The starting design is a nanobody modelled against a plasmid stabilization protein from an unclassified member of the Opitutaceae. Its three binding loops, CDR1 to CDR3, lie across a mostly helical face of the target.

Target sequence: MVAELDFKVGLTEEAIADLAGIVKFIARTSPDMASHVGARLLAVADSLAHLPHRGSPVKARKDMRKVFCWSYALYYRIRTAERLVEVLRIWDTRRNPDELILPRK

Starting nanobody: QVQLQESGGGLVQAGDSLRLSCAASGRTIGIIGMGWFRQAPGKEREFVAASSLGTDYADSVKGRFTISRNNAKNTVYLQMNSLKPEDTAVYYCVAGFFIGDVEFVLRNNLVYWGQGTQVTVSS

The two are predicted to dock like this:
């Protein structure tokens, strides 16, 4: 791996919408908890700048990996040539997994 | 993909009031909060006020400025009372995700910026 150089981390529009949805849902009952959860999820995303290959494989998607933060899974892909980690979805694993749609390729 | 349009700036005298408005359009689904920063000539851009999951103000404007928001219109307002010459600046609207580390949020385009509106307060 490129141990001396960090990747840049970016969120796709879908991941931003996922994160906003999570934060808005929690905020209906606890704005403080929503802020805490949102901040932690972003910190986990940012941490992928280091050693992004540490994430777990995604079934049937060799181009993707995932990491967990509490009950949330952050799905991402590594674009090595661009030195970019793209966070694709932020998913509450307590939801029906059939509802999760991952982008092709 | 989110466009922010500020309005309401201008030239006023010390002690006067102004109301700034900023409307967001485009793909607004990721907007958790809206707020205002300002930049005076020769100074760094500084935080003024934000309306997100709560409301926050810079110490220099507390009690004089009031932020409010109409979520149905994706619009934020800044009511600026008792203006001082020190309030002279370009005021920038911001919208997006105001949670977590500010540096990471800015680096990853989780916030959108307006073009700015000039506020000038003369003695």
């Amino acid at each position: 791996m490129v141990a001396e150089l960090d990747f840049k981390v970016g969120l796709t529009e879908e991941a931003i919408a996922d994160l906003a949805g999570i934060v808005k849902f929690i905020a209906r009952t606890s704005p403080d908890m929503a802020s805490h959860v949102g901040a932690r999820l972003l910190a986990v995303a940012d941490s992928l700048a280091h050693l992004p290959h540490r994430g777990s494989p995604v079934k049937a998607r060799k181009d993707m990996r995932k990491v967990f933060c509490w009950s949330y899974a952050l799905y991402y892909r590594i674009r090595t040539a661009e030195r970019l980690v793209e966070v694709l979805r932020i998913w509450d694993t307590r939801r029906n997994p059939d509802e999760l749609i991952l982008p092709r390729k | 993909q989110v466009q922010l349009q500020e309005s309401g700036g201008g030239l006023v005298q010390a002690g006067d009031s102004l109301r700034l408005s900023c409307a967001a359009s485009g793909r607004t689904i990721g907007i958790i909060g809206m707020g205002w920063f300002r930049q005076a000539p020769g100074k760094e851009r500084e935080f003024v006020a934000a309306s997100s999951l709560g409301t926050d103000y810079a110490d220099s404007v507390k009690g004089r400025f009031t932020i409010s928001r109409n979520n149905a219109k994706n619009t934020v307002y800044l009511q600026m009372n008792s203006l001082k010459p020190e309030d002279t600046a370009v005021y920038y609207c911001v919208a997006g995700f105001f949670i977590g580390d500010v540096e990471f949020v800015l680096r990853n385009n989780l916030v959108y910026w307006g073009q700015g509106t000039q506020v000038t307060v003369s003695s």

Residues are numbered sequentially along each chain, not by an antibody scheme. In CDR1, Arg27 forms a salt bridge with target Glu13, while Ile29 and Ile32 rest along the same helix. Leu53 of CDR2 meets target Ala34 and Ser35. CDR3 sets Phe97, Ile99, Phe104 and Leu110 against a largely nonpolar surface, pairs Arg107 with target Asp46, and hydrogen-bonds to the target backbone through Asn108.

Every structure and every effect on binding here is computed, not measured. Mutations are always in the binder, and each variant is compared with the template, the best design so far.

What is the binding outcome of aspartate in place of Phe104 and serine in place of Leu110? A predicted reduction. In the template, these CDR3 residues cover target Val9, Leu11, Leu42 and Asp46, and target Ile16, respectively. The variant has no reliable pose, but polar side chains probably suit this greasy patch poorly, and aspartate could repel Asp46.

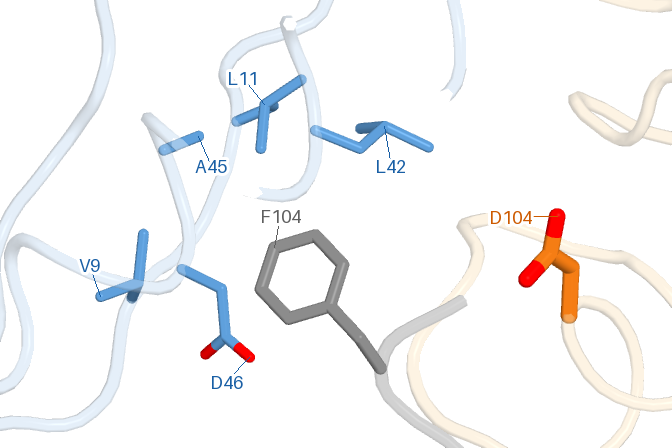
Aspartate in place of Phe104, overlaid on the template's pose near target Val9, Leu11, Leu42 and Asp46, with the old side chain gray, the new one orange and target residues blue. Only one of the repeated predictions is pictured each time, with dashes for its possible hydrogen bonds; a bond that most other predictions lack is treated as absent in the text.

With leucine in place of both Gly30 and Ile32, and methionine in place of Ile99, would binding suffer? No, it is predicted to improve. Gly30 hardly reached the target, whereas Leu30 lies against target Ile16 and Ala17, plausibly filling empty space. Leu32 trades target Ala20 for Val23 and keeps Lys24, while Met99 retains only Gly38 of its predecessor's partners. Binder Gln1 and Ile31 gain backbone hydrogen bonds to target Glu13 and Lys24, and binder Phe97 shifts its packing. The credit cannot be divided, and all three mutations enter the template.

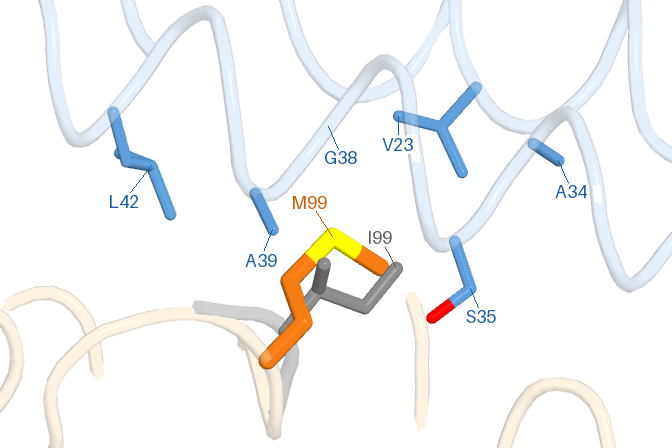
Methionine in place of Ile99, with target Val23, Ser35, Gly38 and Ala39.

How does a variant with leucine in place of Arg27 and tyrosine in place of Leu110 stack up against the template? Far behind in predicted binding, with no dependable pose. Leucine cannot keep the arginine's salt bridges to target Glu13 and Glu14, and tyrosine may be too bulky where Leu110 met target Ile16.

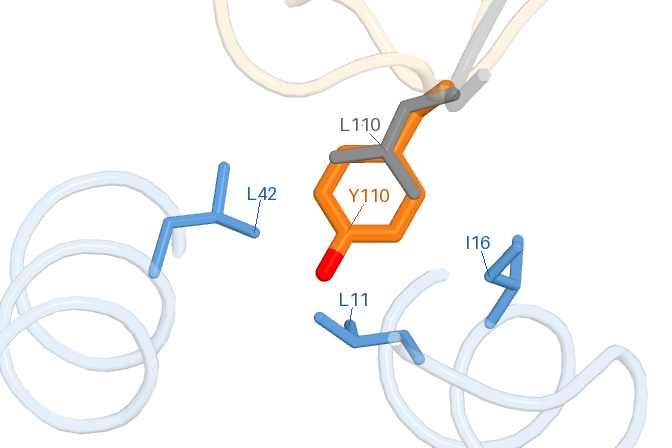
Tyrosine in place of Leu110, overlaid on the template's pose near target Leu11, Ile16 and Leu42.

Would histidine in place of Arg27, phenylalanine in place of Met99 and methionine in place of Phe104 make the binder better? Probably not; the prediction is worse, and the pose is uncertain. Mostly neutral histidine is a poor salt-bridge partner for the target's glutamates. A rigid ring may also crowd target Gly38, while methionine lacks the flat face that Phe104 laid over the Leu42 patch.

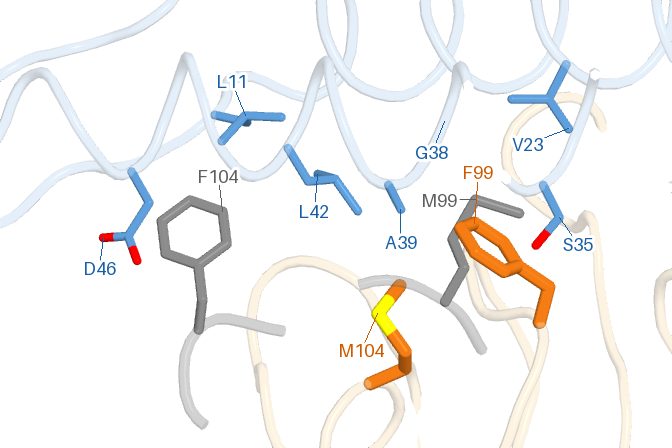
Phenylalanine in place of Met99 and methionine in place of Phe104, overlaid on the template's pose near target Gly38, Leu42 and Asp46.

Do isoleucine in place of Leu30, threonine in place of Leu32 and methionine in place of Gly100 help or harm? They harm predicted binding badly, leaving no trustworthy pose. Side chains that branch next to the backbone may fit the target helix from Ile16 to Lys24 less well than the leucines did. Methionine also adds bulk where glycine just brushed target Ala39 and Leu42.

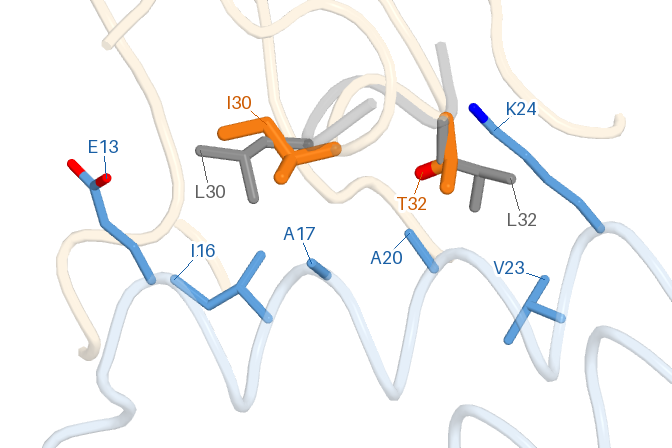
Isoleucine in place of Leu30 and threonine in place of Leu32, with target Ile16, Ala17, Val23 and Lys24.

How do glutamate in place of Ile29 and tyrosine in place of Phe104 affect the bound state? It is predicted to be greatly stabilised. Glu29, like the isoleucine, only skims the target, though its charge may complement target Lys24. Tyr104 keeps only Leu42 of the old ring's partners, and binder Asn108 loses its hydrogen bond to target Val9. However, binder Phe97 regains target Val23 and Leu42, binder Arg27 settles against target Glu13, and binder Asp101 no longer sits near the like charge of target Asp46. These indirect changes may explain the gain. Both mutations are carried forward.

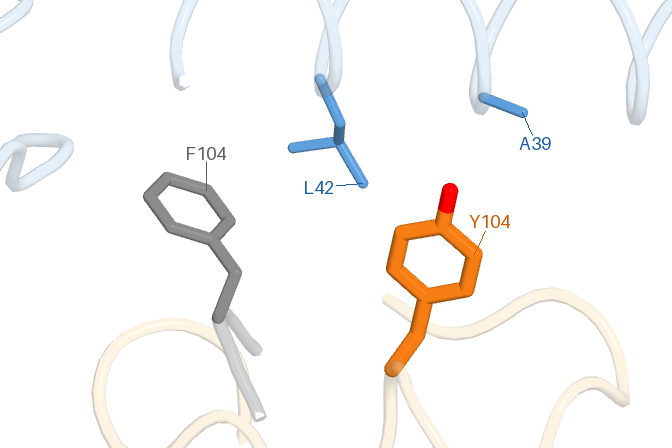
Tyrosine in place of Phe104, with the old binder overlaid on the new pose near target Ala39 and Leu42.

What is the outcome of tryptophan in place of Leu53 and glycine in place of Tyr104? A large drop in predicted binding. Tryptophan keeps the leucine's contacts and adds target Ala27 and Pro31, but glycine gives up target Leu42. Losing the ring and loosening CDR3 may outweigh the wider contact, although tryptophan could itself be a poor fit.

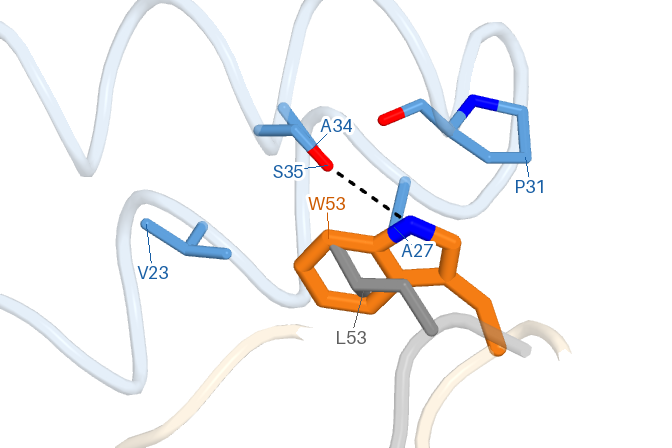
Tryptophan in place of Leu53, with target Val23, Ala27, Pro31, Ala34 and Ser35.

With threonine in place of Arg27 and leucine in place of Glu29, would binding suffer? Yes, severely, according to the prediction, and no firm pose emerges. Threonine is short and uncharged, so it is unlikely to replace the arginine's packing and salt bridges at target Glu13 and Glu14. Leucine removes any attraction to target Lys24.

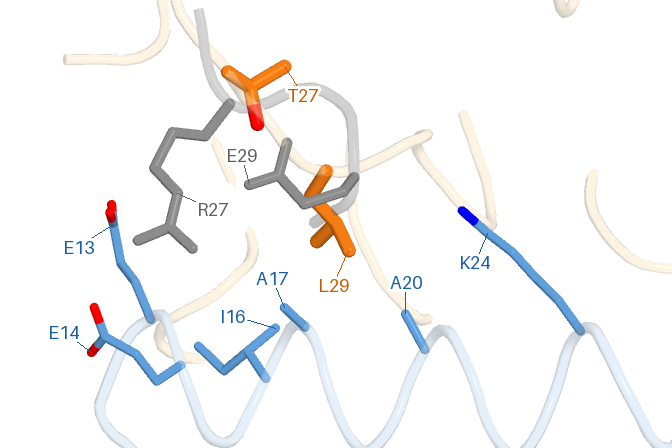
Threonine in place of Arg27 and leucine in place of Glu29, overlaid on the template's pose near target Glu13, Glu14 and Lys24.

How does a variant with tyrosine in place of Asp56 and aspartate in place of Asn109 compare with the template? It comes out ahead in predicted binding. Position 56, in CDR2, makes no lasting contact before or after, and position 109, in CDR3, goes from none to grazing target Val9 and Ile16. The contacts do not explain the gain. Both mutations join the template.

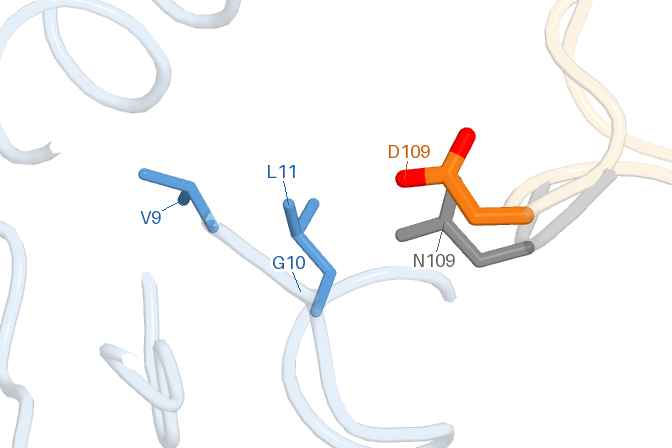
Aspartate in place of Asn109, with target Val9, Gly10 and Leu11.

Would serine in place of Phe97 and glutamine in place of Asp109 make the binder better? Probably not; the prediction is much worse. Phe97 spans target Leu19, Ala20, Val23 and Leu42, whereas serine only grazes Ile16 and Ala20. Gln109 loses the aspartate's light touch, and binder Met99 leaves target Ala39. An emptied hydrophobic centre is the likeliest cause.

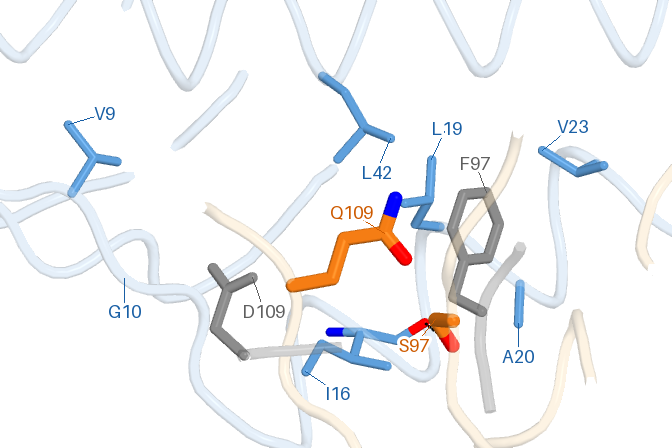
Serine in place of Phe97 and glutamine in place of Asp109, with target Val9, Leu19, Ala20, Val23 and Leu42.

Do glycine in place of Leu110 and aspartate in place of Tyr112 help or harm? They do great harm to predicted binding. Leu110 covered target Ile16 and Leu42, and Tyr112 hydrogen-bonded to target Glu13; neither replacement holds a contact. Glycine probably leaves a cavity, and aspartate brings negative charge toward an acidic site.

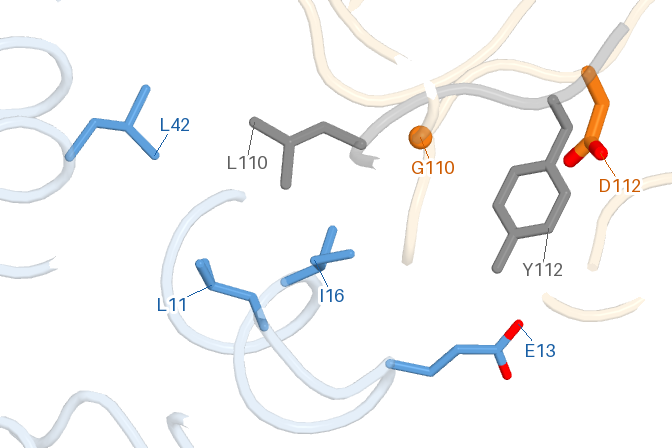
Glycine in place of Leu110 and aspartate in place of Tyr112, with target Glu13, Ile16 and Leu42.

How do arginine in place of Glu29, valine in place of Leu30 and histidine in place of Leu32 affect the bound state? It is predicted to be strongly destabilised, and the pose moves. Arg29 drifts toward target Glu13, Val30 loses target Ile16 and Ala17, and His32 sits on target Ala17 and Ala20 instead of Val23 and Lys24. The backbone hydrogen bonds of binder Gln1 and Ile31 disappear, as does the bridge from binder Arg27 to target Glu14. CDR1 seems to have slipped along the helix.

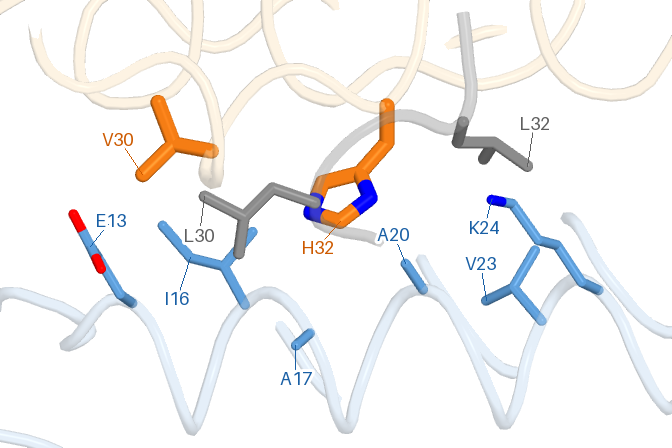
Valine in place of Leu30 and histidine in place of Leu32, with target Glu13, Ile16, Ala17, Ala20, Val23 and Lys24.

What is the outcome of lysine in place of Arg27 and isoleucine in place of Leu32? A predicted reduction, despite the conservative chemistry. Lysine still pairs with target Glu13 but loses the packing there and the bridge to Glu14, perhaps because it lacks arginine's broad, flat tip. Isoleucine keeps target Val23 and Lys24 and adds Ala20, so its contacts reveal no obvious fault.

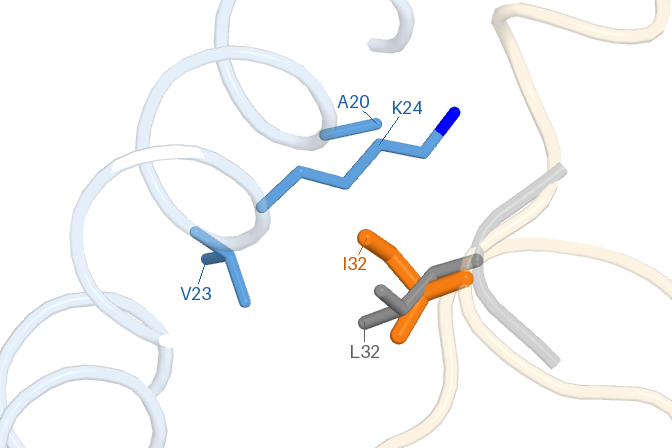
Isoleucine in place of Leu32, with target Ala20, Val23 and Lys24.

With tyrosine in place of Leu30 and glycine in place of Phe97, would binding suffer? Yes, heavily, in the prediction, and the binder finds no convincing pose. Glycine leaves nothing to fill the space among target Leu19, Val23 and Leu42, and tyrosine may be too large for the leucine's seat on target Ile16 and Ala17.

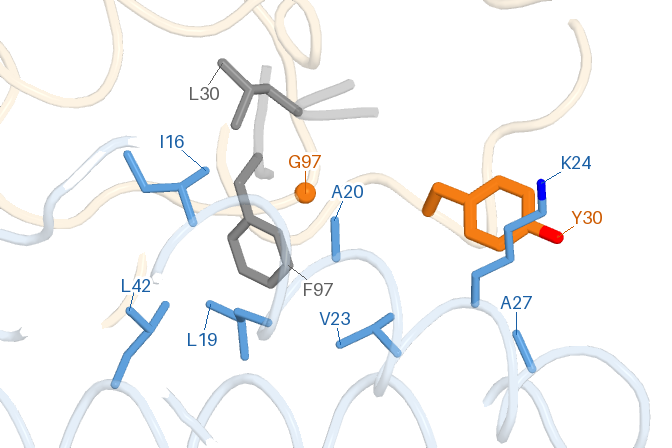
Tyrosine in place of Leu30 and glycine in place of Phe97, with target Ile16, Leu19, Ala20, Val23 and Leu42.

How does a variant with valine in place of both Leu30 and Phe97 stack up? Far behind the template in predicted binding. Val30 keeps target Ile16 and Ala17 but loses Glu13, Val97 reaches only target Leu19, and binder Met99 loses target Ala39. Nonpolar character without sufficient reach appears not to be enough.

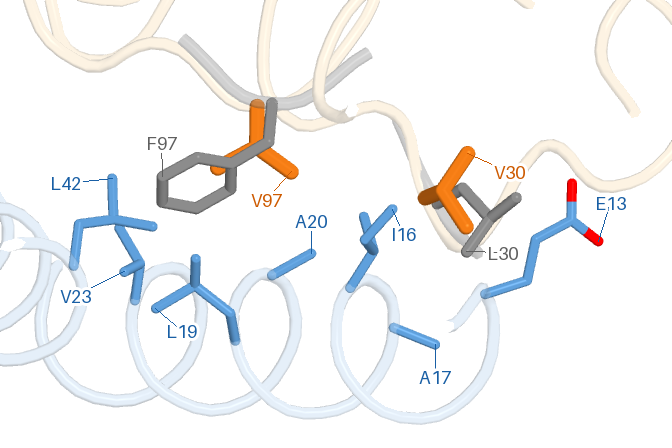
Valine in place of Leu30 and Phe97, with target Glu13, Ile16, Ala17, Leu19, Val23 and Leu42.

Would leucine in place of both Glu29 and Phe97, with lysine in place of Tyr112, make the binder better? Probably not; predicted binding falls sharply. Leu29 skims the target as glutamate did. Leu97 keeps most of the ring's partners but misses target Val23, and binder Met99 again loses target Ala39. Lys112 gives up the hydrogen bond to target Glu13 without forming a salt bridge. Any of these changes could contribute.

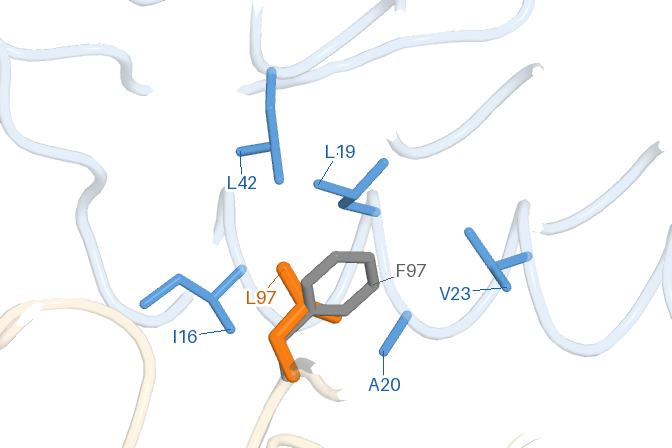
Leucine in place of Phe97, with target Leu19, Ala20, Val23 and Leu42.

Do phenylalanine in place of Arg27 and serine in place of Tyr112 help or harm? Neither, really; predicted binding stays about level, and the template is kept. The salt bridges and the tyrosine's hydrogen bond are gone, but the new ring lies across target Glu13, Glu14 and Ala17. Broad packing can apparently stand in for charge here, and the Tyr112 bond seems dispensable in this combination.

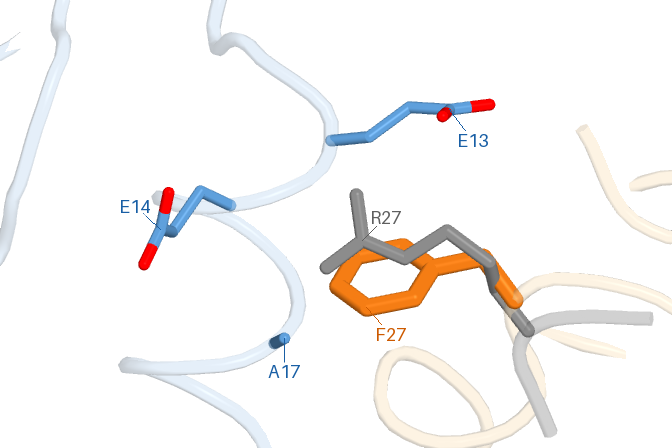
Phenylalanine in place of Arg27, with target Glu13, Glu14 and Ala17.

How do serine in place of Thr28, valine in place of Leu32 and leucine in place of Arg107 affect the bound state? It is predicted to be destabilised. Position 28 only brushes target Lys24 either way. The shorter Val32 meets target Ala20 instead of Val23 and Lys24, and Leu107 forfeits the salt bridge to target Asp46. Either loss could account for the decline.

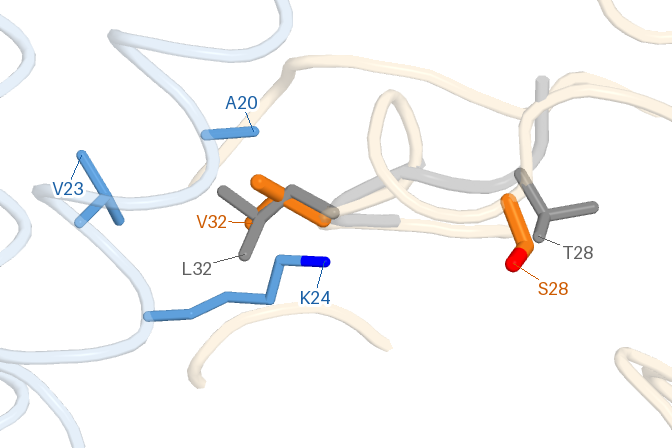
Serine in place of Thr28 and valine in place of Leu32, with target Ala20, Val23 and Lys24.

The best design overall carries Glu29, Leu30, Leu32, Tyr56, Met99, Tyr104 and Asp109. It is predicted to bind far better than the starting nanobody, with a confidently modelled interface.

Final nanobody: QVQLQESGGGLVQAGDSLRLSCAASGRTELILGMGWFRQAPGKEREFVAASSLGTYYADSVKGRFTISRNNAKNTVYLQMNSLKPEDTAVYYCVAGFFMGDVEYVLRNDLVYWGQGTQVTVSS

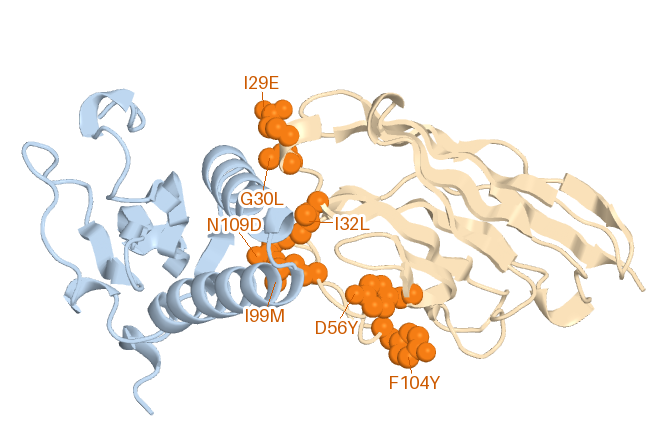
The whole final complex, with the target pale blue, the binder pale orange and side chains that differ from the start as orange spheres.

The predictions favor a binder that fills this target's nonpolar face closely, although every variant combined mutations, so preferences at single positions remain inferences. At the centre they favor phenylalanine at binder position 97, over target Leu19, Ala20, Val23 and Leu42. Around it they favor leucines at 30 and 32 along the helix, leucine at 110 over target Ile16 and Leu42, and Leu53 and Met99 near target Val23 and Ser35. Position 104 does best with an aromatic ring, though its direct contact is not prominent in the final model.

At the edges, the predictions favor arginine at 27 facing target Glu13 and Glu14, with phenylalanine a possible alternative, arginine at 107 facing target Asp46, and glutamate at 29 near target Lys24. They also favor a CDR1 position that preserves the backbone hydrogen bond from binder Ile31 to target Lys24. They argue against smaller side chains at 97, small or polar ones at 110, loss of the ring at 104, and replacement of the CDR1 leucines, even by close relatives.